Biochemist: The target is E3 ubiquitin-protein ligase MIB2-like, from Hexacorallia.

Target sequence: MYLLGCRVVRGPDWTWGDQDGGEGGVGTIFSTDTFSDGSPLKNQTVVVCWDTGQEAYYRLGLDEKYDLRILDSAPSGVCFEKVICDGCRQNPLLGTRWKCTDCDDYDLCTQCYNNEVHDLDHSFERHDHCKLQRYLKNIPYAYPLCIL

Starting minibinder: SEEEREERRRRFEALARRLDELIREEGPDLLALDESVQDDLMMIRLFVYQYLANGPEGVDVDEFRRRLEAIEDYLSPELAAVIRELLEIVEAS

Predicted starting complex, target first:
Amino acid sequence: MYLLGCRVVRGPDWTWGDQDGGEGGVGTIFSTDTFSDGSPLKNQTVVVCWDTGQEAYYRLGLDEKYDLRILDSAPSGVCFEKVICDGCRQNPLLGTRWKCTDCDDYDLCTQCYNNEVHDLDHSFERHDHCKLQRYLKNIPYAYPLCIL
Amino acid sequence: SEEEREERRRRFEALARRLDELIREEGPDLLALDESVQDDLMMIRLFVYQYLANGPEGVDVDEFRRRLEAIEDYLSPELAAVIRELLEIVEAS
Repeated sequence: MYLLGCRVVRGPDWTWGDQDGGEGGVGTIFSTDTFSDGSPLKNQTVVVCWDTGQEAYYRLGLDEKYDLRILDSAPSGVCFEKVICDGCRQNPLLGTRWKCTDCDDYDLCTQCYNNEVHDLDHSFERHDHCKLQRYLKNIPYAYPLCIL
Repeated sequence: SEEEREERRRRFEALARRLDELIREEGPDLLALDESVQDDLMMIRLFVYQYLANGPEGVDVDEFRRRLEAIEDYLSPELAAVIRELLEIVEAS
């Protein structure tokens, strides 16, 4: 399973109060390495950026605990009102926006992104909310399609 | 005071960086320890980074302390001292 960019909710071992904005809050895995240059020890934690903007560190196997559950559905309730999916022509684009960084103006919804409808040599930015100033950058399109 | 809070915050950040430096430097020695000791060390590190991200509210201080007490005798003196000072700051919050 490829974790980077996965959408998550609190999991069975959650003990972190309302860091996620409350039960049902959704976040994105921004890093699978909590050491900047790789971990000398087994690295079973991830960094999550919640849709509220709050960022923190969570267990996926450390001490046999799981703070997160992988969410298989598209991000809830978000749309990009001035963006059209170039794969299926959905307008406005609903949910996560996948913006190609190698093209002038090319965007995909999650379904088209996962269907590999674009040049596999290109890279994408992942935008989870139209008003957030942070997003995942430089995601190679050849990334495994296990996200959602 | 505000100045005291900011000084404590800066000290904590510096100690967290030192913690990661020591774990990296002592990696081979740490890998030789029982896996339960390694897990406790990494759980302590998680508490430290949760404190950095969200302050004291999310940190289980009793669990942090229990894990340190369980493993400190297996750690180098410098590593144990860094973690002890981190815990003291968390406890004072």

Structural biologist: Every structure and binding outcome here is computed rather than measured.

Biochemist: How does the mutant with alanine in place of Asp39 and glutamine in place of Tyr49 fare against the starting template?

Structural biologist: Far worse, by prediction. In helix 2, alanine removes a like-charge pairing with target Asp63, while glutamine keeps contact with target Tyr57 and adds hydrogen bonds. But the binder shifts, and its Ile23 leaves target Pro40 and Leu41. Neither mutation can be blamed alone.

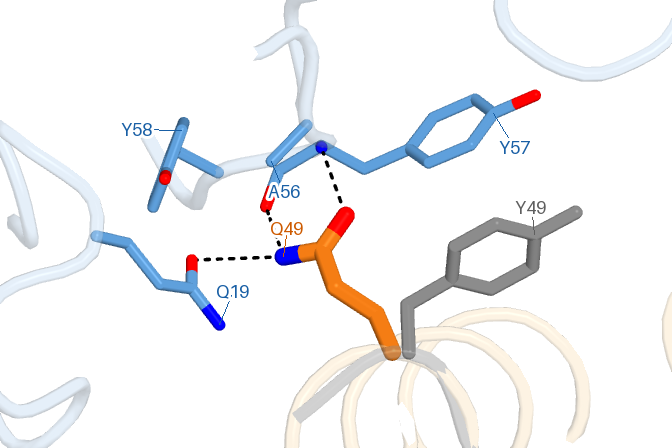
Glutamine (orange) in place of Tyr49 (gray), with target Gln19, Ala56 and Tyr57 in blue. The close-ups each come from a single predicted structure, whose polar contacts are dashed; some don't hold up in repeat predictions, and the text doesn't count them.

Biochemist: True or false: histidine in place of Arg45 boosts affinity.

Structural biologist: False; predicted affinity drops sharply. Arg45 hydrogen-bonds to target Thr34 and lies against Phe35. The shorter histidine probably cannot reach as well, though the mutant has no reliable placement.

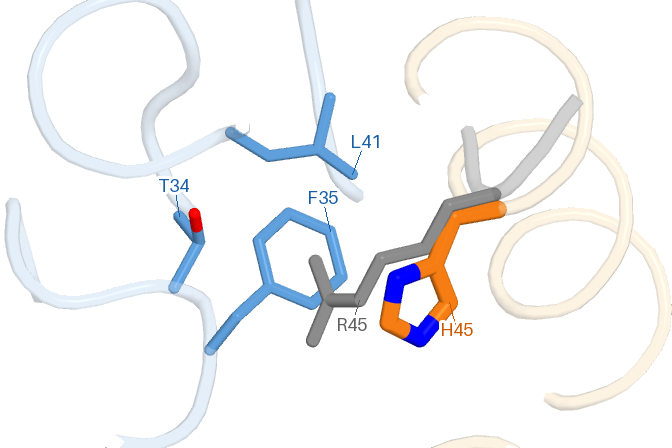
Histidine in place of Arg45, with target Thr34 and Phe35.

Biochemist: Which way, if any, does arginine in place of Glu35 move binding?

Structural biologist: Steeply downward, as modelled. Glu35 forms a salt bridge with target Lys42, so reversing the charge plausibly brings repulsion. The new contacts are uncertain.

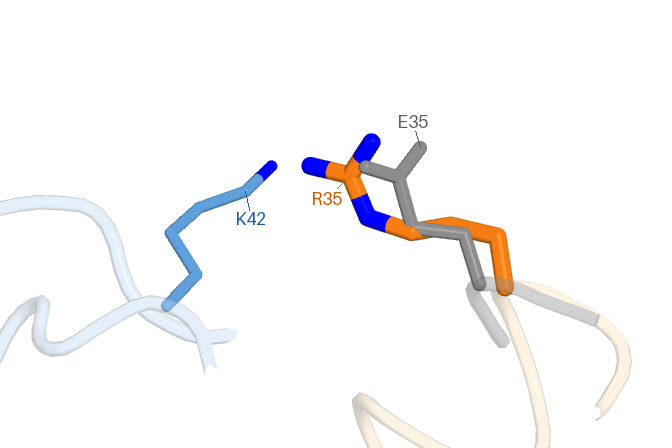
Arginine in place of Glu35, with target Lys42.

Biochemist: Is leucine in place of Ala53 a downgrade?

Structural biologist: Yes, a large predicted downgrade. Alanine touches target Ala56, and leucine reaches Tyr57 as well. These contacts do not explain the loss.

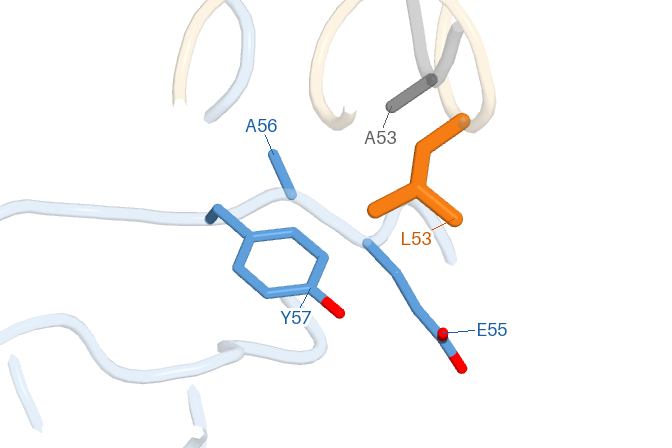
Leucine in place of Ala53, with target Ala56 and Tyr57.

Biochemist: Does aspartate in place of Gln50 make the binder stickier?

Structural biologist: No, it is predicted to be much less sticky. Gln50 rests on target Trp16 and hydrogen-bonds to Gln19 and the Tyr57 backbone. No dependable complex emerges, but aspartate is shorter and lacks a side-chain donor, which likely breaks that network.

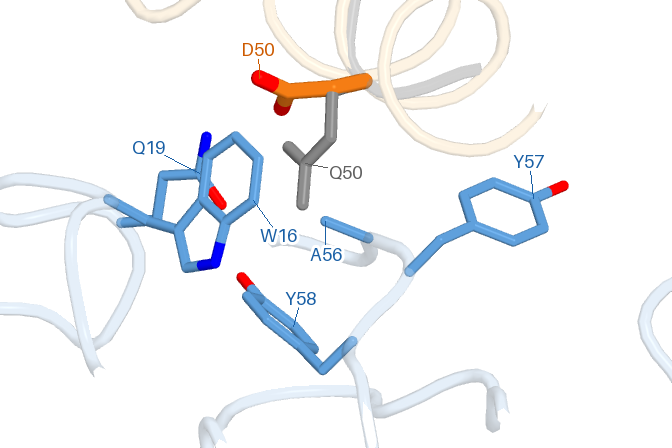
Aspartate in place of Gln50, with target Trp16, Gln19 and Tyr57.

Biochemist: Would proline in place of Arg24, with lysine in place of Glu35, make the binder better?

Structural biologist: Probably not; it looks far worse in the model. Position 24 trades a hydrogen bond to the target's Gly38 backbone for contact with its Phe35, and lysine forfeits the bridge to target Lys42. Proline may also distort helix 1.

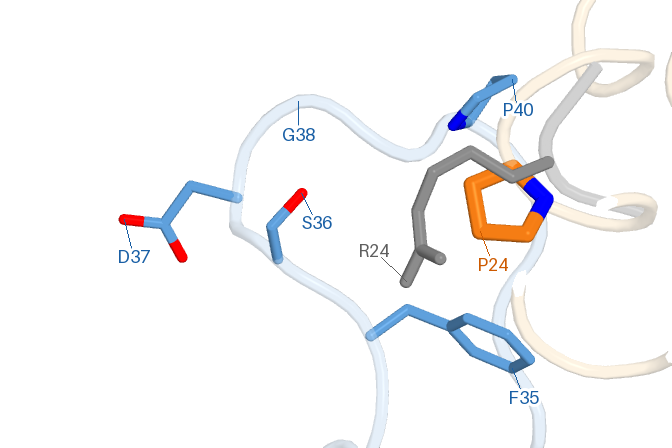
Proline in place of Arg24, with target Phe35 and Gly38.

Biochemist: How does methionine in place of Leu46, with serine in place of Asn54, fare?

Structural biologist: Much worse, by prediction, with no trustworthy arrangement. Leu46 nestles among target Trp16, Tyr57 and Arg59, while Asn54 meets target Gln19 and Gln54. Flexible methionine or short serine could each loosen the fit.

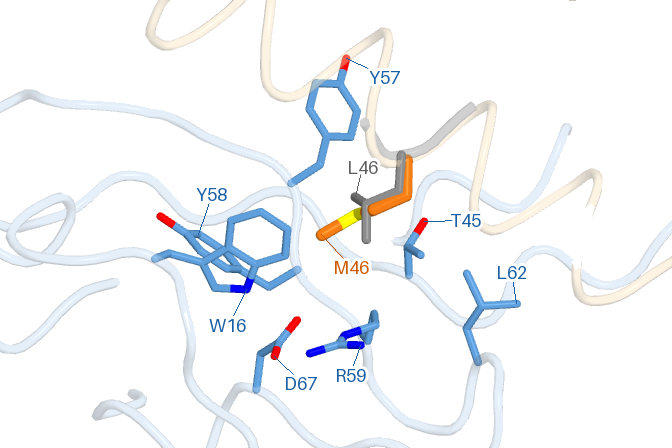
Methionine in place of Leu46, with target Trp16, Tyr57 and Arg59.

Biochemist: True or false: tryptophan in place of Ile23 raises affinity.

Structural biologist: False; computed affinity falls a long way. Ile23, in helix 1, fits against target Phe35, Pro40 and Leu41. Tryptophan may be too bulky, although its position is unresolved.

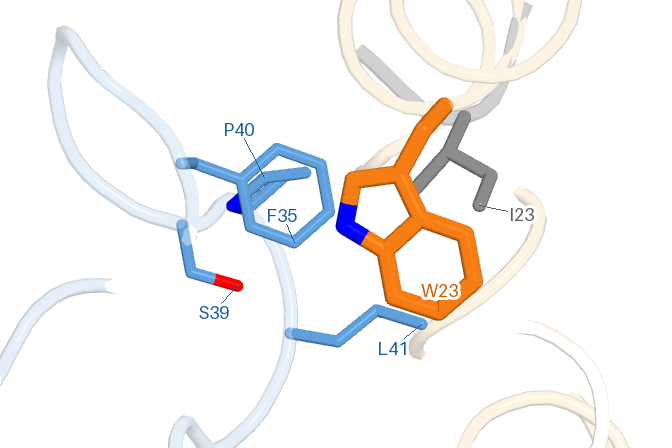
Tryptophan in place of Ile23, with target Phe35, Pro40 and Leu41.

Biochemist: Where does tyrosine in place of Leu31 take binding?

Structural biologist: Far downward, in the prediction. Leu31 makes a hydrophobic contact with target Leu41. The mutant cannot be placed reliably; perhaps a larger, polar-tipped ring suits that spot poorly.

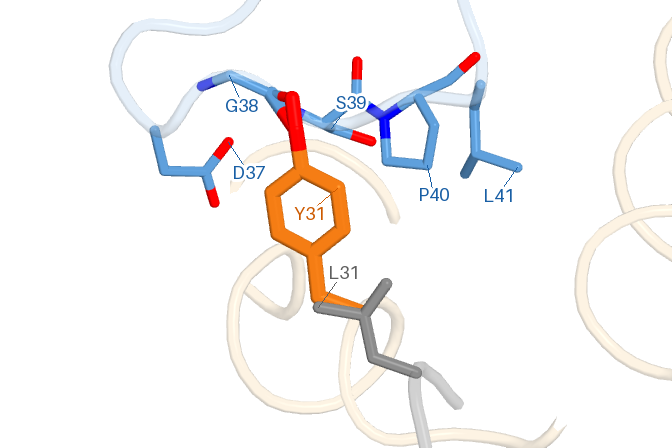
Tyrosine in place of Leu31, with target Pro40 and Leu41.

Biochemist: Should phenylalanine in place of Leu30 count as a downgrade?

Structural biologist: Yes, a severe one, as computed. Leu30 also leans on target Leu41. Phenylalanine is hydrophobic too, so shape may be the problem, but its contacts are unclear.

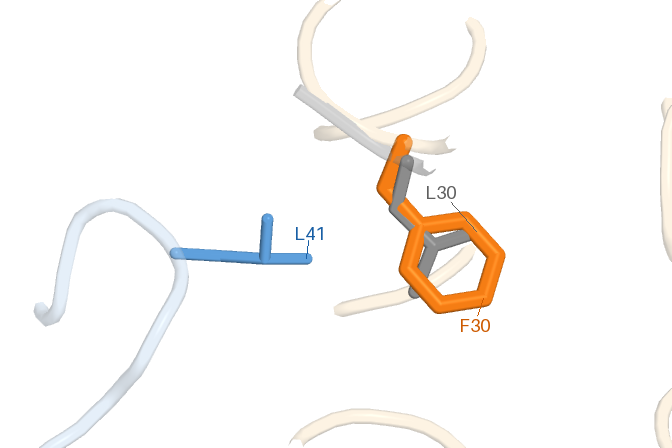
Phenylalanine in place of Leu30, with target Leu41.

Biochemist: Is the binder stickier with asparagine in place of Gly58?

Structural biologist: Yes, it is predicted to be stickier. This loop glycine only grazes target Trp16 and Gln19, whereas asparagine settles against the tryptophan. That seems to outweigh binder Met42 losing contact with target Phe35. This mutant becomes the template.

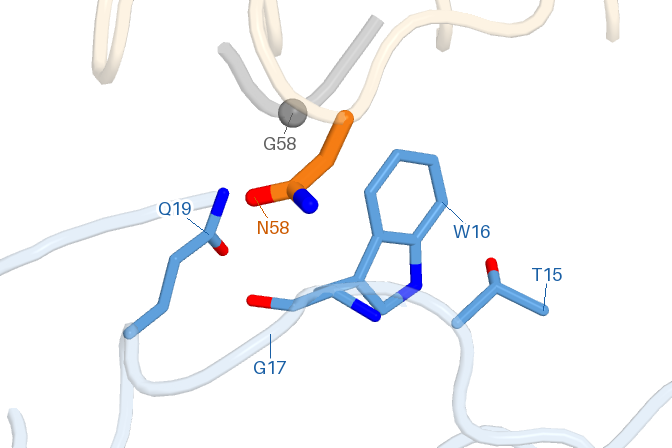
Asparagine in place of Gly58, with target Trp16 and Gln19.

Biochemist: Would aspartate in place of Glu35, with alanine in place of Asp39, improve it?

Structural biologist: Probably not; the prediction is far worse and leaves the geometry unsettled. Aspartate keeps the charge but may fall short of target Lys42, and Asp39 only brushes target Leu62 in this template. Their effects cannot be separated.

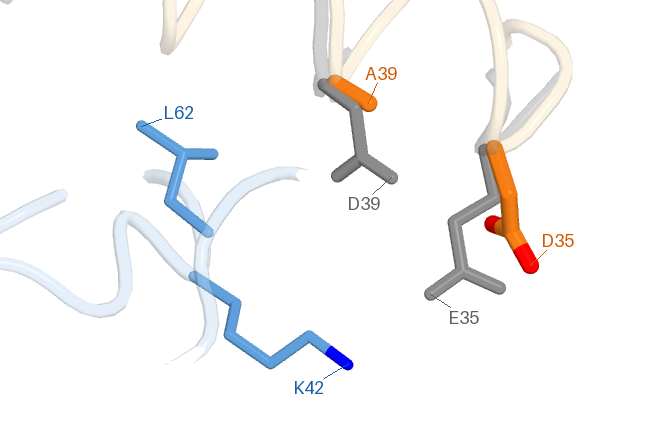
Aspartate in place of Glu35 and alanine in place of Asp39, with target Lys42 and Leu62.

Biochemist: How does glutamate in place of Leu46, with serine in place of Asn58, compare with the template?

Structural biologist: It is expected to fare far worse. Both original residues touch target Trp16. Burying a charge at 46 is probably costly, and serine offers less surface, but there is no credible structure to check.

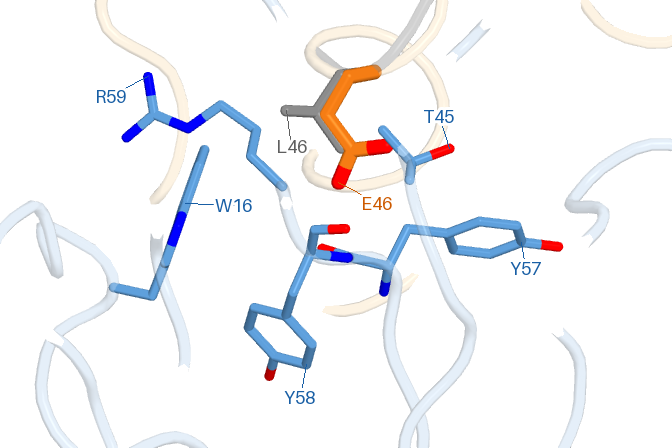
Glutamate in place of Leu46, with target Trp16, Tyr57 and Arg59.

Biochemist: True or false: tryptophan in place of Arg24, with valine in place of Leu31, boosts affinity.

Structural biologist: False; modelled affinity plunges. Position 24 moves from target Pro40 to Phe35 and Ser36, and position 31 from target Leu41 to Pro40. The binder also loses its bridge to target Lys42 and its hydrogen bond to the Thr34 backbone, which may contribute.

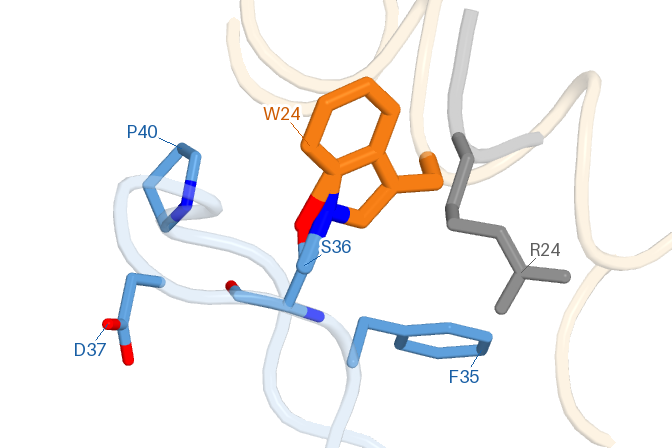
Tryptophan in place of Arg24, with target Phe35, Ser36 and Pro40.

Biochemist: Which way does binding go with aspartate in place of Glu35 and valine in place of Arg45?

Structural biologist: Sharply downward, by prediction, with no clear docking. Valine cannot reproduce arginine's hydrogen bonds to target Thr34, and aspartate may weaken the bridge to target Lys42.

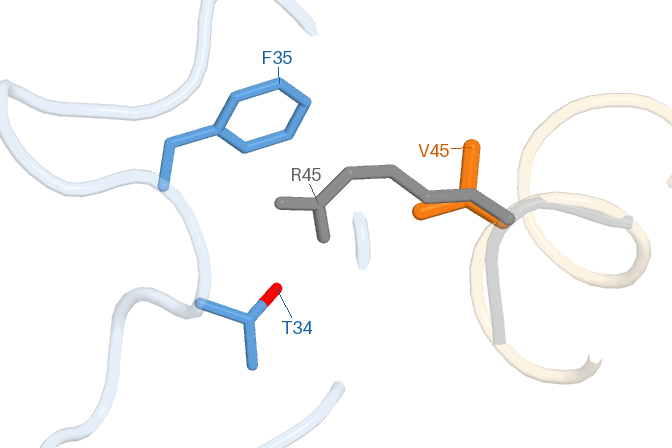
Valine in place of Arg45, with target Thr34 and Phe35.

Biochemist: Is lysine in place of Asp20 a downgrade?

Structural biologist: Yes, a predicted downgrade. Asp20 touches target Phe35; lysine instead meets target Asp37 and hydrogen-bonds to the Ser36 backbone. Binder Ile23 loses its hold on target Phe35, Pro40 and Leu41, and the new contacts apparently do not compensate.

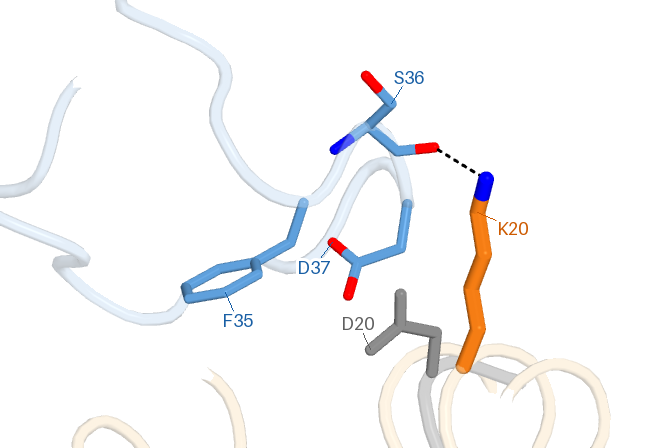
Lysine in place of Asp20, with target Phe35, Ser36 and Asp37.

Biochemist: Do tyrosine in place of Phe47 and phenylalanine in place of Asn54 make the binder stickier?

Structural biologist: Yes, much stickier, as modelled. Tyrosine retains the aromatic contact with target Trp16. Where Asn54 touches only target Gln19 in the template, phenylalanine also covers Gln54 and Ala56. Binder Asn58 gains a hydrogen bond to the target's Trp16 backbone, and binder Met42 regains target Phe35, though the bridge to Lys42 goes. Broader packing may explain the gain, but neither mutation is isolated. Both are kept.

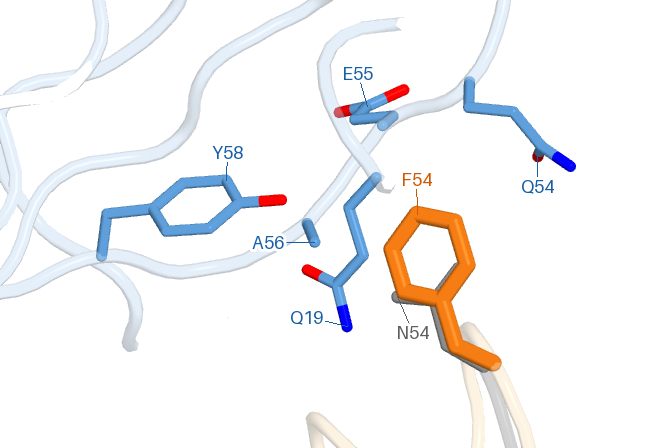
Phenylalanine in place of Asn54, with target Gln19, Gln54 and Ala56.

Biochemist: Which design is best overall?

Structural biologist: That one, carrying Tyr47, Phe54 and Asn58. It is predicted to bind far better than the start.

Its sequence: SEEEREERRRRFEALARRLDELIREEGPDLLALDESVQDDLMMIRLYVYQYLAFGPENVDVDEFRRRLEAIEDYLSPELAAVIRELLEIVEAS

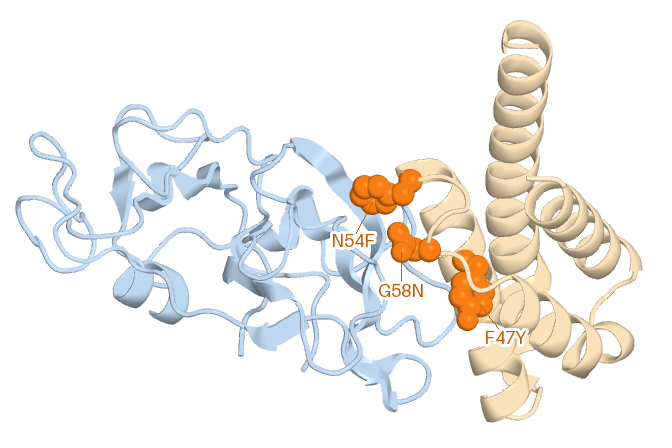
The final complex, with the target pale blue, the binder pale orange and the changed side chains as orange spheres.

Biochemist: What does this target want from a binder?

Structural biologist: The predictions favor a helix 2 with Leu46 against target Trp16, Tyr57 and Arg59, flanked by long hydrogen-bonding side chains: Arg45 for target Thr34, and Gln50 for target Gln19 and Tyr57. They also favor aromatics at 47 and 54, taken together, and asparagine at 58 beside target Trp16. Around target Leu41, they prefer the binder's aliphatic Ile23, Leu30 and Leu31, with Met42 alongside.

They disfavor aromatics at 23, 30 and 31, shorter residues at 45 and 50, leucine at 53 and lysine at 20. Every mutant replacing binder Glu35 also does worse, although the best design manages without its salt bridge.